# Mutating a minibinder against LSm5

The target is U6 snRNA-associated Sm-like protein LSm5, from Asteraceae.

Target sequence: MAHNPSQLLPSELIDRCIGSKIWVIMKGDKELVGTLKGFDVYVNMVLEDVTEYEITPEGRRITKLDQILLNGNNIAILVPGGSPDPE

Starting binder: SISLSEIRAFVAFIVAPPEPGESDEEVRKRALREAIEVLERKGRLPDVARFLRRVLNGEPDEDDDELRELAEELLRDPPANAATRIAVIRRRQ

Predicted structure:
């Protein structure tokens, strides 16, 4: 563990989000807010207590999901905390 | 160490297969542009999108150490044990 703090890996910082709410902005029309339970080196993620926001031609659809596995290939941005509808 | 309150966002680059004739740098820049366009199309995080576009364009209008460090991080080859490019954007104070 003898790392220079300036060499801290981004994955180590994402580890600190485990157990916390995270807002996931996908490359497609979906966004998610859920509790990050884990991830791998490809940023595939398990989220719990998920609210899914989907933009459709008919408007925004919101779905609640207990647990979801996200494919890292579809993820663009991760935001610790926050949501599409901030207060 | 860095607390979660200091982190604005993580930009996750999934390394896409190269197009014919595309260099590794061009692949990384294309992935960065894709992330920026997602944010712009969705109207999300305009501060982050503007910051990332400066990185993409190589526009250090001033000596912004954070911008320079992020550009170096985003465009550097990933470590051998990582398949995904992930960069951290810190919240400005």
């Amino acid at each position: 563990m003898a790392h220079n703090p300036s060499q801290l890996l981004p994955s180590e910082l994402i580890d600190r989000c485990i157990g916390s709410k995270i807002w996931v902005i996908m490359k497609g029309d979906k966004e998610l807010v859920g509790t990050l339970k884990g991830f791998d080196v490809y940023v595939n993620m398990v989220l719990e207590d998920v609210t899914e926001y989907e933009i459709t031609p008919e408007g925004r659809r919101i779905t609640k999901l207990d647990q979801i596995l996200l494919n890292g290939n579809n993820i663009a941005i991760l935001v610790p905390g926050g949501s599409p509808d901030p207060e | 160490s860095i607390s979660l309150s200091e982190i604005r966002a993580f930009v996750a680059f999934i390394v896409a297969p190269p197009e014919p004739g595309e260099s590794d740098e061009e692949v990384r820049k294309r992935a960065l542009r894709e992330a920026i366009e997602v944010l712009e199309r969705k109207g999300r995080l305009p501060d982050v999108a503007r910051f990332l576009r400066r990185v993409l364009n190589g526009e250090p209008d001033e000596d912004d150490d954070e911008l320079r460090e992020l550009a170096e991080e985003l465009l550097r080859d990933p470590p051998a044990n990582a398949a995904t490019r992930i960069a951290v954007i810190r919240r400005r104070q």

All structures and binding effects here come from calculation, not experiment.

## 1. A9T+L45I

A9T+L45I is a far poorer predicted binder than the start. The binder's A9 grazes target I77 to P80, and its loop residue L45 rests on target W23 and I25. Both replacements branch near the backbone and may fit badly, but no reliable complex emerges to show this.

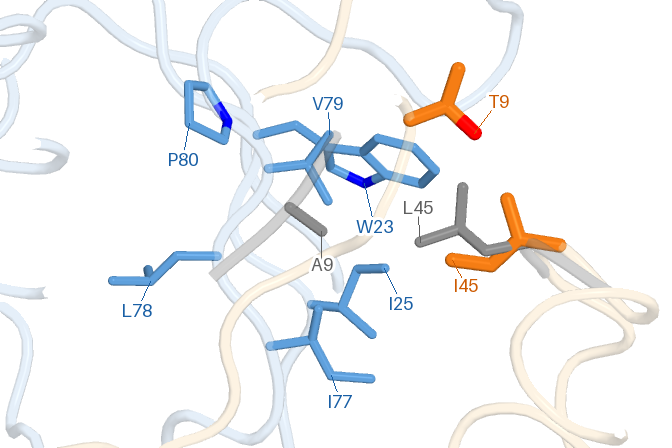
A9T and L45I near target W23, I25 and I77 to P80, with old side chains gray, new ones orange and target residues blue. In every panel, a dashed line is a polar contact in that particular model; the description keeps to bonds found in a majority of the models.

## 2. I7M+F10L

With I7M+F10L, the modelled interaction gets weaker. Binder F10, on the first strand, covers a hydrophobic patch of target L13, I14, C17, L78 and P80 and forms a backbone hydrogen bond with L78. The smaller leucine keeps only L13 and I14, M7 loses target P80, and the binder shifts.

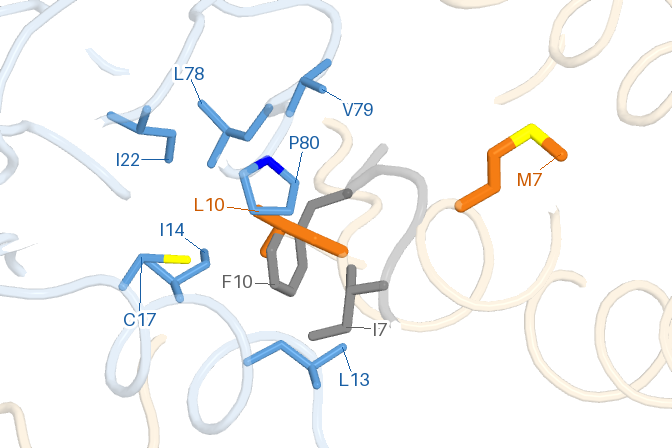
I7M and F10L beside target L13, I14, C17, L78 and P80.

## 3. F10E+I14F

The calculation strongly disfavors F10E+I14F. No dependable pose is found. Placing a charge in the hydrophobic patch is a plausible cause, though replacing binder I14, which touches target N73, may contribute.

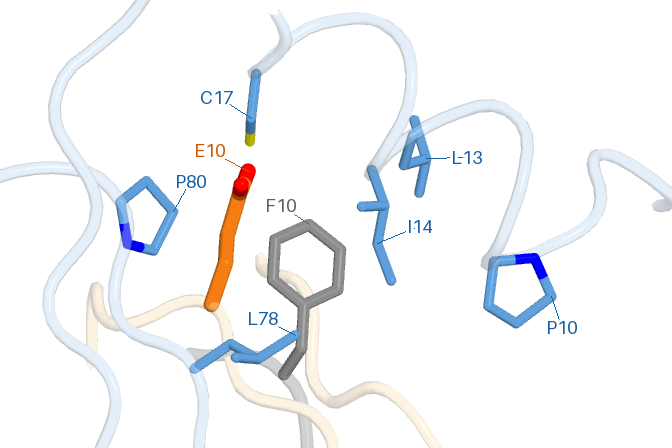
F10E, overlaid on the earlier pose, among target L13, I14, C17 and L78.

## 4. S1Q+L4D

S1Q+L4D ranks worse than the start. Binder S1 only brushes target R16, while L4 lies against R16 and C17. Neither replacement holds a contact and the pose moves, suggesting that aspartate cannot replace leucine's nonpolar packing, even near an arginine.

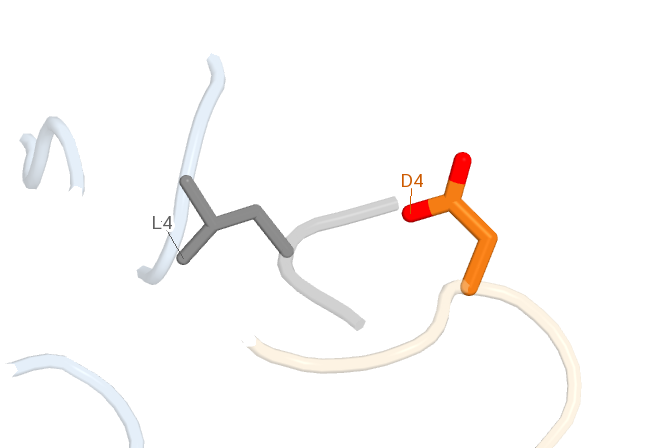
L4D, with the old binder overlaid on the new pose and no target residue close enough to draw.

## 5. I14R+A71R

I14R+A71R is a better predicted binder and becomes the best design so far. At binder position 14, arginine keeps isoleucine's contact with target N73 and adds a hydrogen bond to it. Position 71, in the third helix, has no lasting target contact before or after. The new bond may explain the gain, but the mutations are not tested separately.

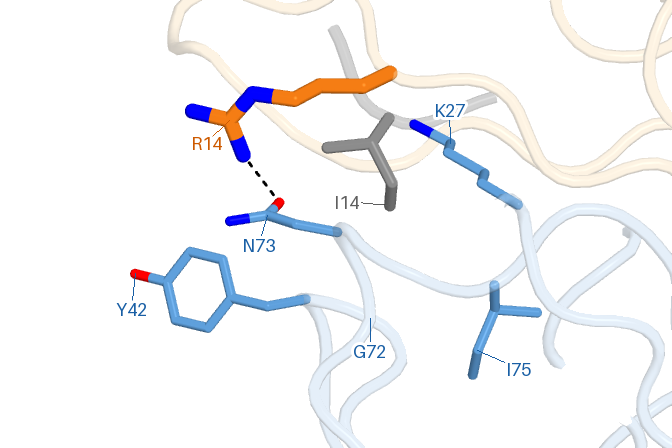
I14R near target Y42, G72 and N73.

## 6. A12I+V38E

A12I+V38E ranks about level with the best design so far and is not kept. Binder I12 retains alanine's contacts with target I75 and A76 and also reaches V43 and L78. In the first helix, E38 gives up target A76 but hydrogen-bonds to the G28 backbone. Gains and losses may cancel.

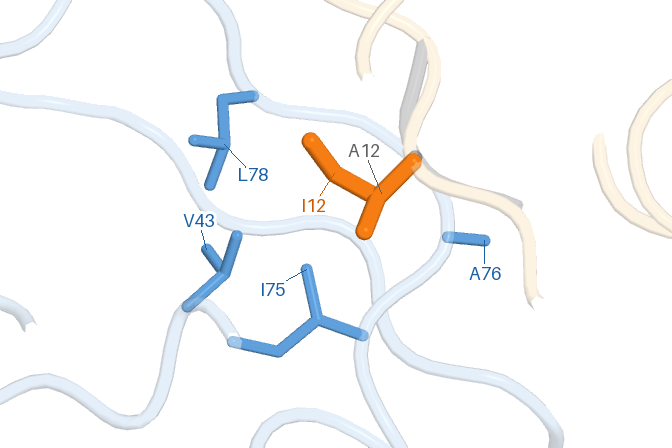
A12I beside target V43, I75, A76 and L78.

## 7. K42Y+A82T

K42Y+A82T is much less likely to bind, by the model. Binder K42 hydrogen-bonds to the backbone of target M26, G28 and K30 and forms a salt bridge with E31, while A82 has no stable contact. The variant cannot be placed reliably, probably because tyrosine cannot reproduce this charged network.

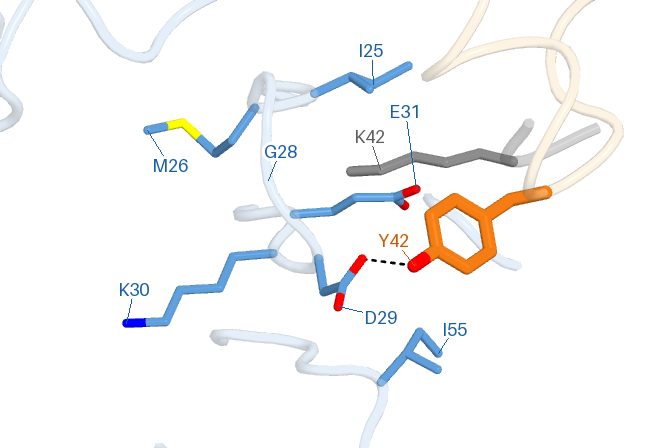
K42Y near target M26, G28, K30 and E31.

## 8. I2A+I7Y

The modelled interaction gets much weaker with I2A+I7Y. Binder I2 lies against target L8 and L13, and I7 against L13 and P80. Alanine loses contact and tyrosine only skims the surface, so this loop seems to lose its hydrophobic hold.

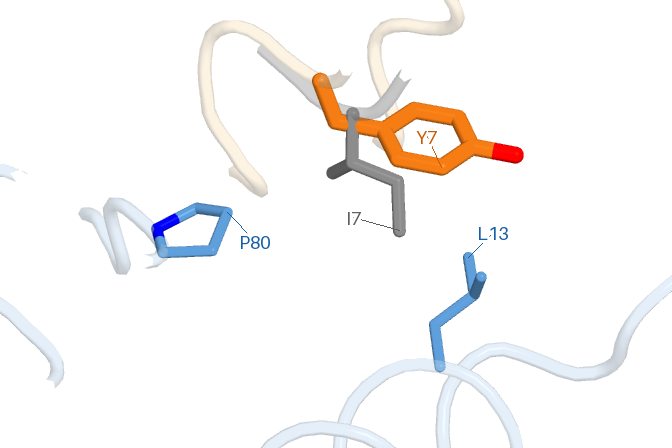
I7Y beside target L13 and P80.

## 9. L39M+R41S

L39M+R41S leaves predicted binding essentially unchanged and is set aside. Binder M39 touches target I77 as leucine does. S41 loses arginine's salt bridge with target D29 and hydrogen bond to the K27 backbone, which suggests those links are dispensable.

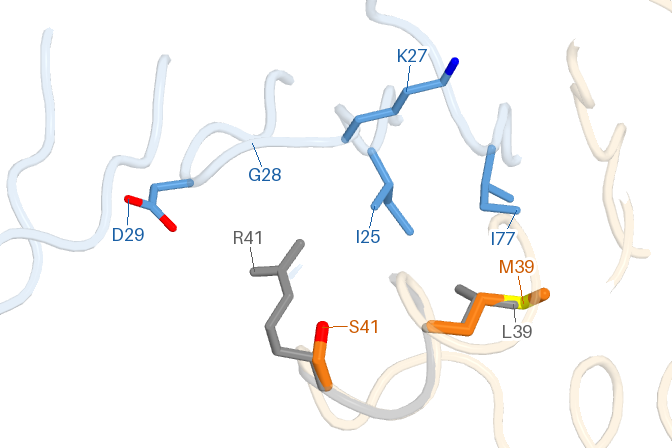
L39M and R41S near target K27, D29 and I77.

## 10. L4G+V88E

L4G+V88E ranks far worse than the best design so far. Binder L4 contacts target C17, and V88, on the second strand, contacts P10 and L13. No trustworthy pose remains. Removing one nonpolar side chain and charging the other could each be responsible.

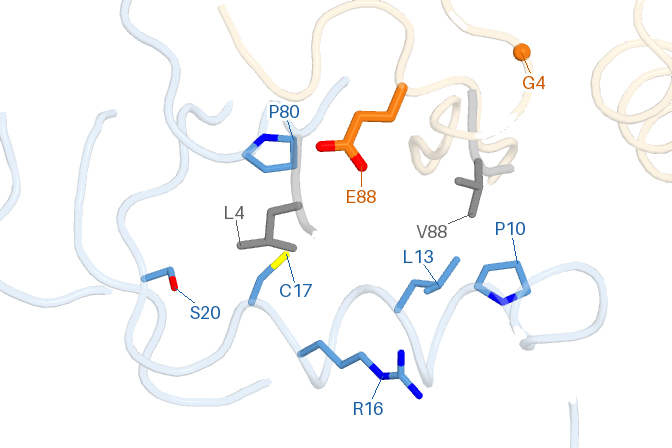
L4G and V88E, overlaid on the earlier pose, near target P10, L13 and C17.

## 11. I2L+R14V

The calculation barely distinguishes I2L+R14V from the best design so far, which stays. Binder position 2 trades packing on target L8 and L13 for a backbone hydrogen bond to R16. V14 loses the hydrogen bond to target N73, so that bond appears not to be essential.

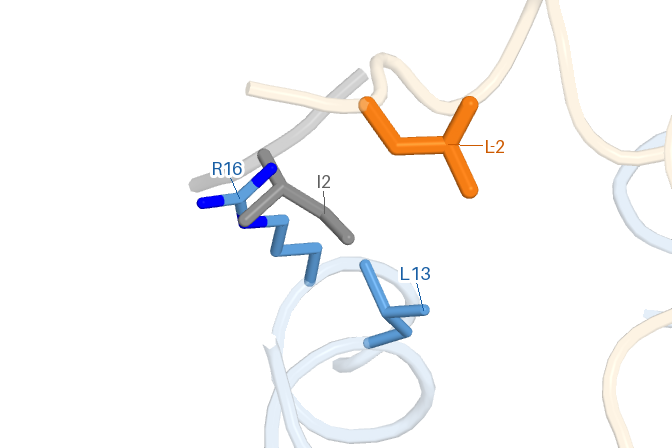
I2L near target L13 and R16, with the old binder overlaid on the new pose.

## 12. I2W+F10W

I2W+F10W is a much poorer predicted binder. Binder W2 leaves target L8 and L13 and just grazes V79. W10 keeps target L13, C17, P80 and the backbone bond to L78, but no longer packs against I14 or L78. The pose shifts, perhaps to accommodate the larger rings.

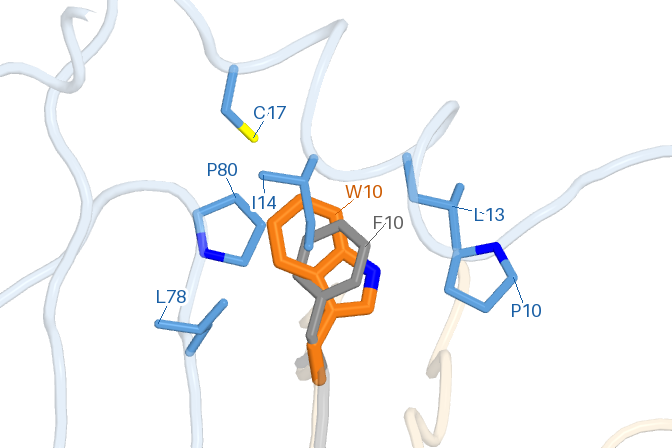
F10W among target L13, I14, C17, L78 and P80.

## 13. A12I+F13I

The modelled interaction gets stronger with A12I+F13I, making this the best design so far. Binder I12 again extends to target V43 and L78 while keeping its backbone bond with A76, plausibly filling space that alanine leaves open. Position 13 has no steady target contact in either form. Since A12I brings no net gain alongside V38E, its partner mutation seems to matter.

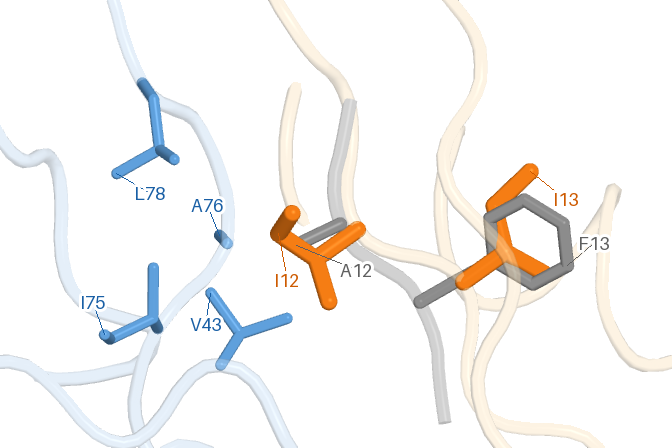
A12I and F13I, with target V43, I75, A76 and L78.

## 14. R8P+K42H

R8P+K42H is heavily disfavored by the calculation. Binder H42 touches more of the target than lysine, but its salt bridge with target E31 becomes a hydrogen bond. P8 loses arginine's faint contact with target V79 and P80, and proline may distort the first strand. The binder shifts, pulling its L4 away from target R16 and C17.

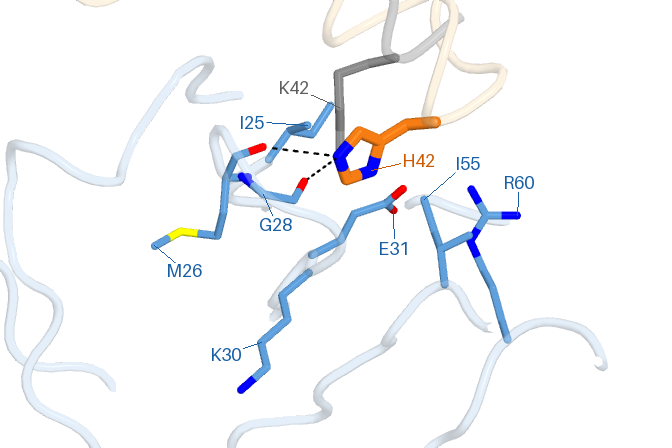
K42H near target I25, M26, G28, E31 and R60.

## 15. R14Y+L45F

By the model, R14Y+L45F is far less likely to bind. Binder R14 now hydrogen-bonds to the backbone of target Y42 and G72. Tyrosine keeps the Y42 bond and packs against Y42, G72 and N73, while F45 loses leucine's contact with target I77. The contacts do not clearly explain so large a drop.

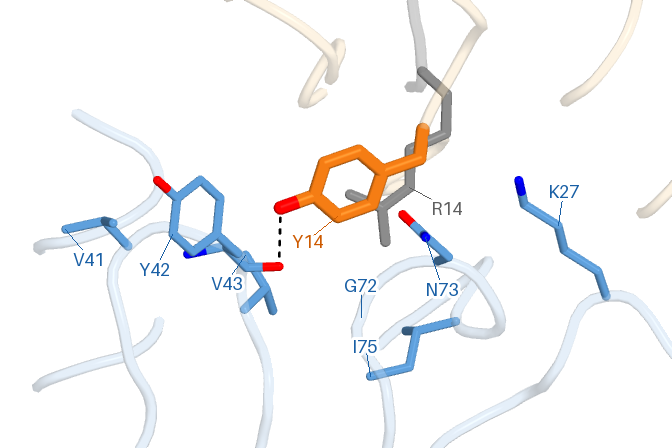
R14Y near target K27, Y42, G72 and N73.

## 16. F10M+R14I

F10M+R14I ranks below the best design so far. The binder moves, and its M10 leaves the hydrophobic patch, merely brushing target V79. Binder I14 lacks arginine's hydrogen bonds. Because valine is tolerated at 14 alongside I2L, losing the phenyl ring seems the likelier cause.

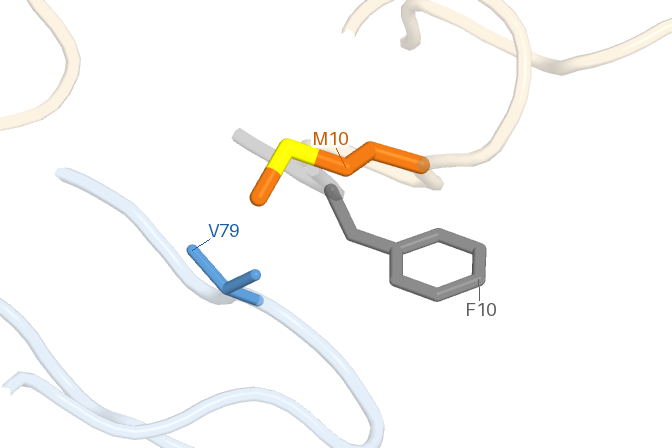
F10M near target V79, with the old binder overlaid on the new pose.

## 17. I12F+R14F

Predicted binding weakens with I12F+R14F. Binder F12 touches the same target residues as isoleucine, so its bulk adds no reach. F14 loses the bonds to target Y42 and G72, and binder K42 loses its salt bridge with target E31. Either loss may contribute.

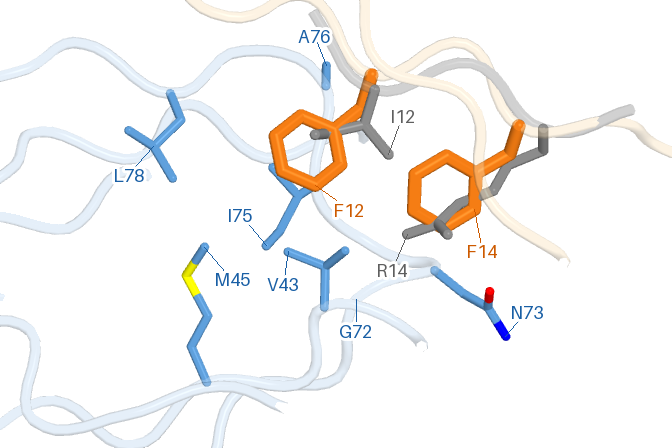
I12F and R14F near target V43, G72, N73, A76 and L78.

## 18. R8K+F10I

R8K+F10I is a poorer predicted binder. Binder K8 skims target V79 and P80 as arginine does. I10 keeps the backbone bond with target L78 but packs only against L13, suggesting that isoleucine is too small to span the patch.

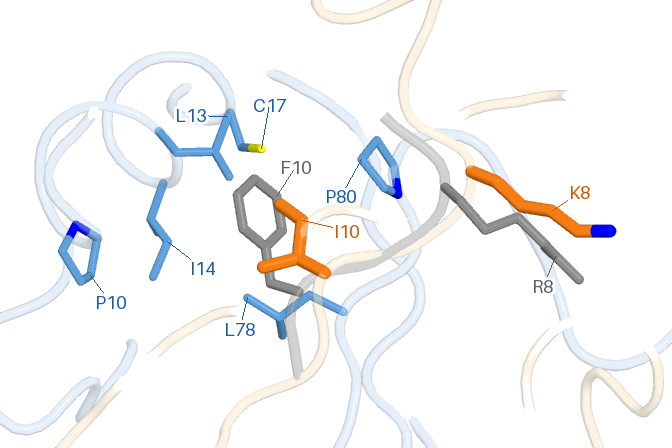
R8K and F10I, with target L13, I14, C17, L78 and P80.

## The best design

Design 13 is the best overall, carrying A12I+F13I+I14R+A71R. It ranks far better than the start, and its interface is predicted with confidence.

Final binder: SISLSEIRAFVIIRVAPPEPGESDEEVRKRALREAIEVLERKGRLPDVARFLRRVLNGEPDEDDDELRELREELLRDPPANAATRIAVIRRRQ

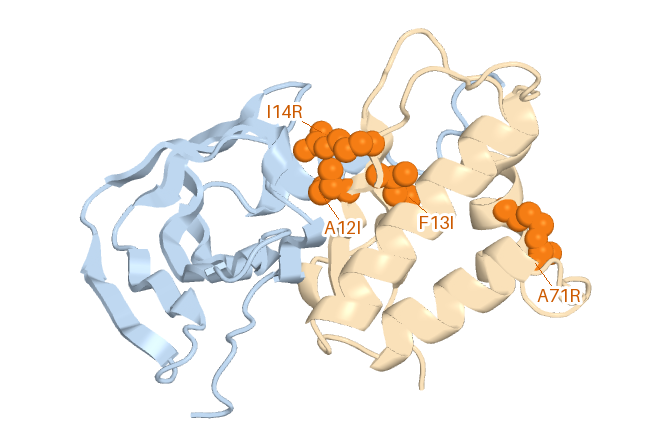
The final complex, with the target pale blue, the binder pale orange and the mutated side chains as orange spheres.

## What the target wants

The predictions favor a binder strand whose positions 10 and 12 pair through the backbone with target L78 and A76. Phenylalanine suits position 10, spanning target L13, I14, C17, L78 and P80. Every design replacing it ranks worse, although each carries a second mutation. Isoleucine at 12 extends this packing to target V43. Arginine at 14 offers hydrogen bonds around target Y42, G72 and N73, but appears replaceable by valine.

Around this strand, the model favors aliphatic side chains at binder positions 4, 7, 86 and 88, covering the target's surface from P10 to C17, along with V43 and P80. It also favors leucine at 45, near target I77, and lysine at 42, which binds target E31 and the neighboring backbone. Binder R41 appears to matter less.

The calculations argue against acidic residues at binder positions 4, 10 and 88, proline in the first strand, and aromatic replacements at 2, 7, 14, 42 and 45. All were tested within paired mutations, so their individual effects remain inferences.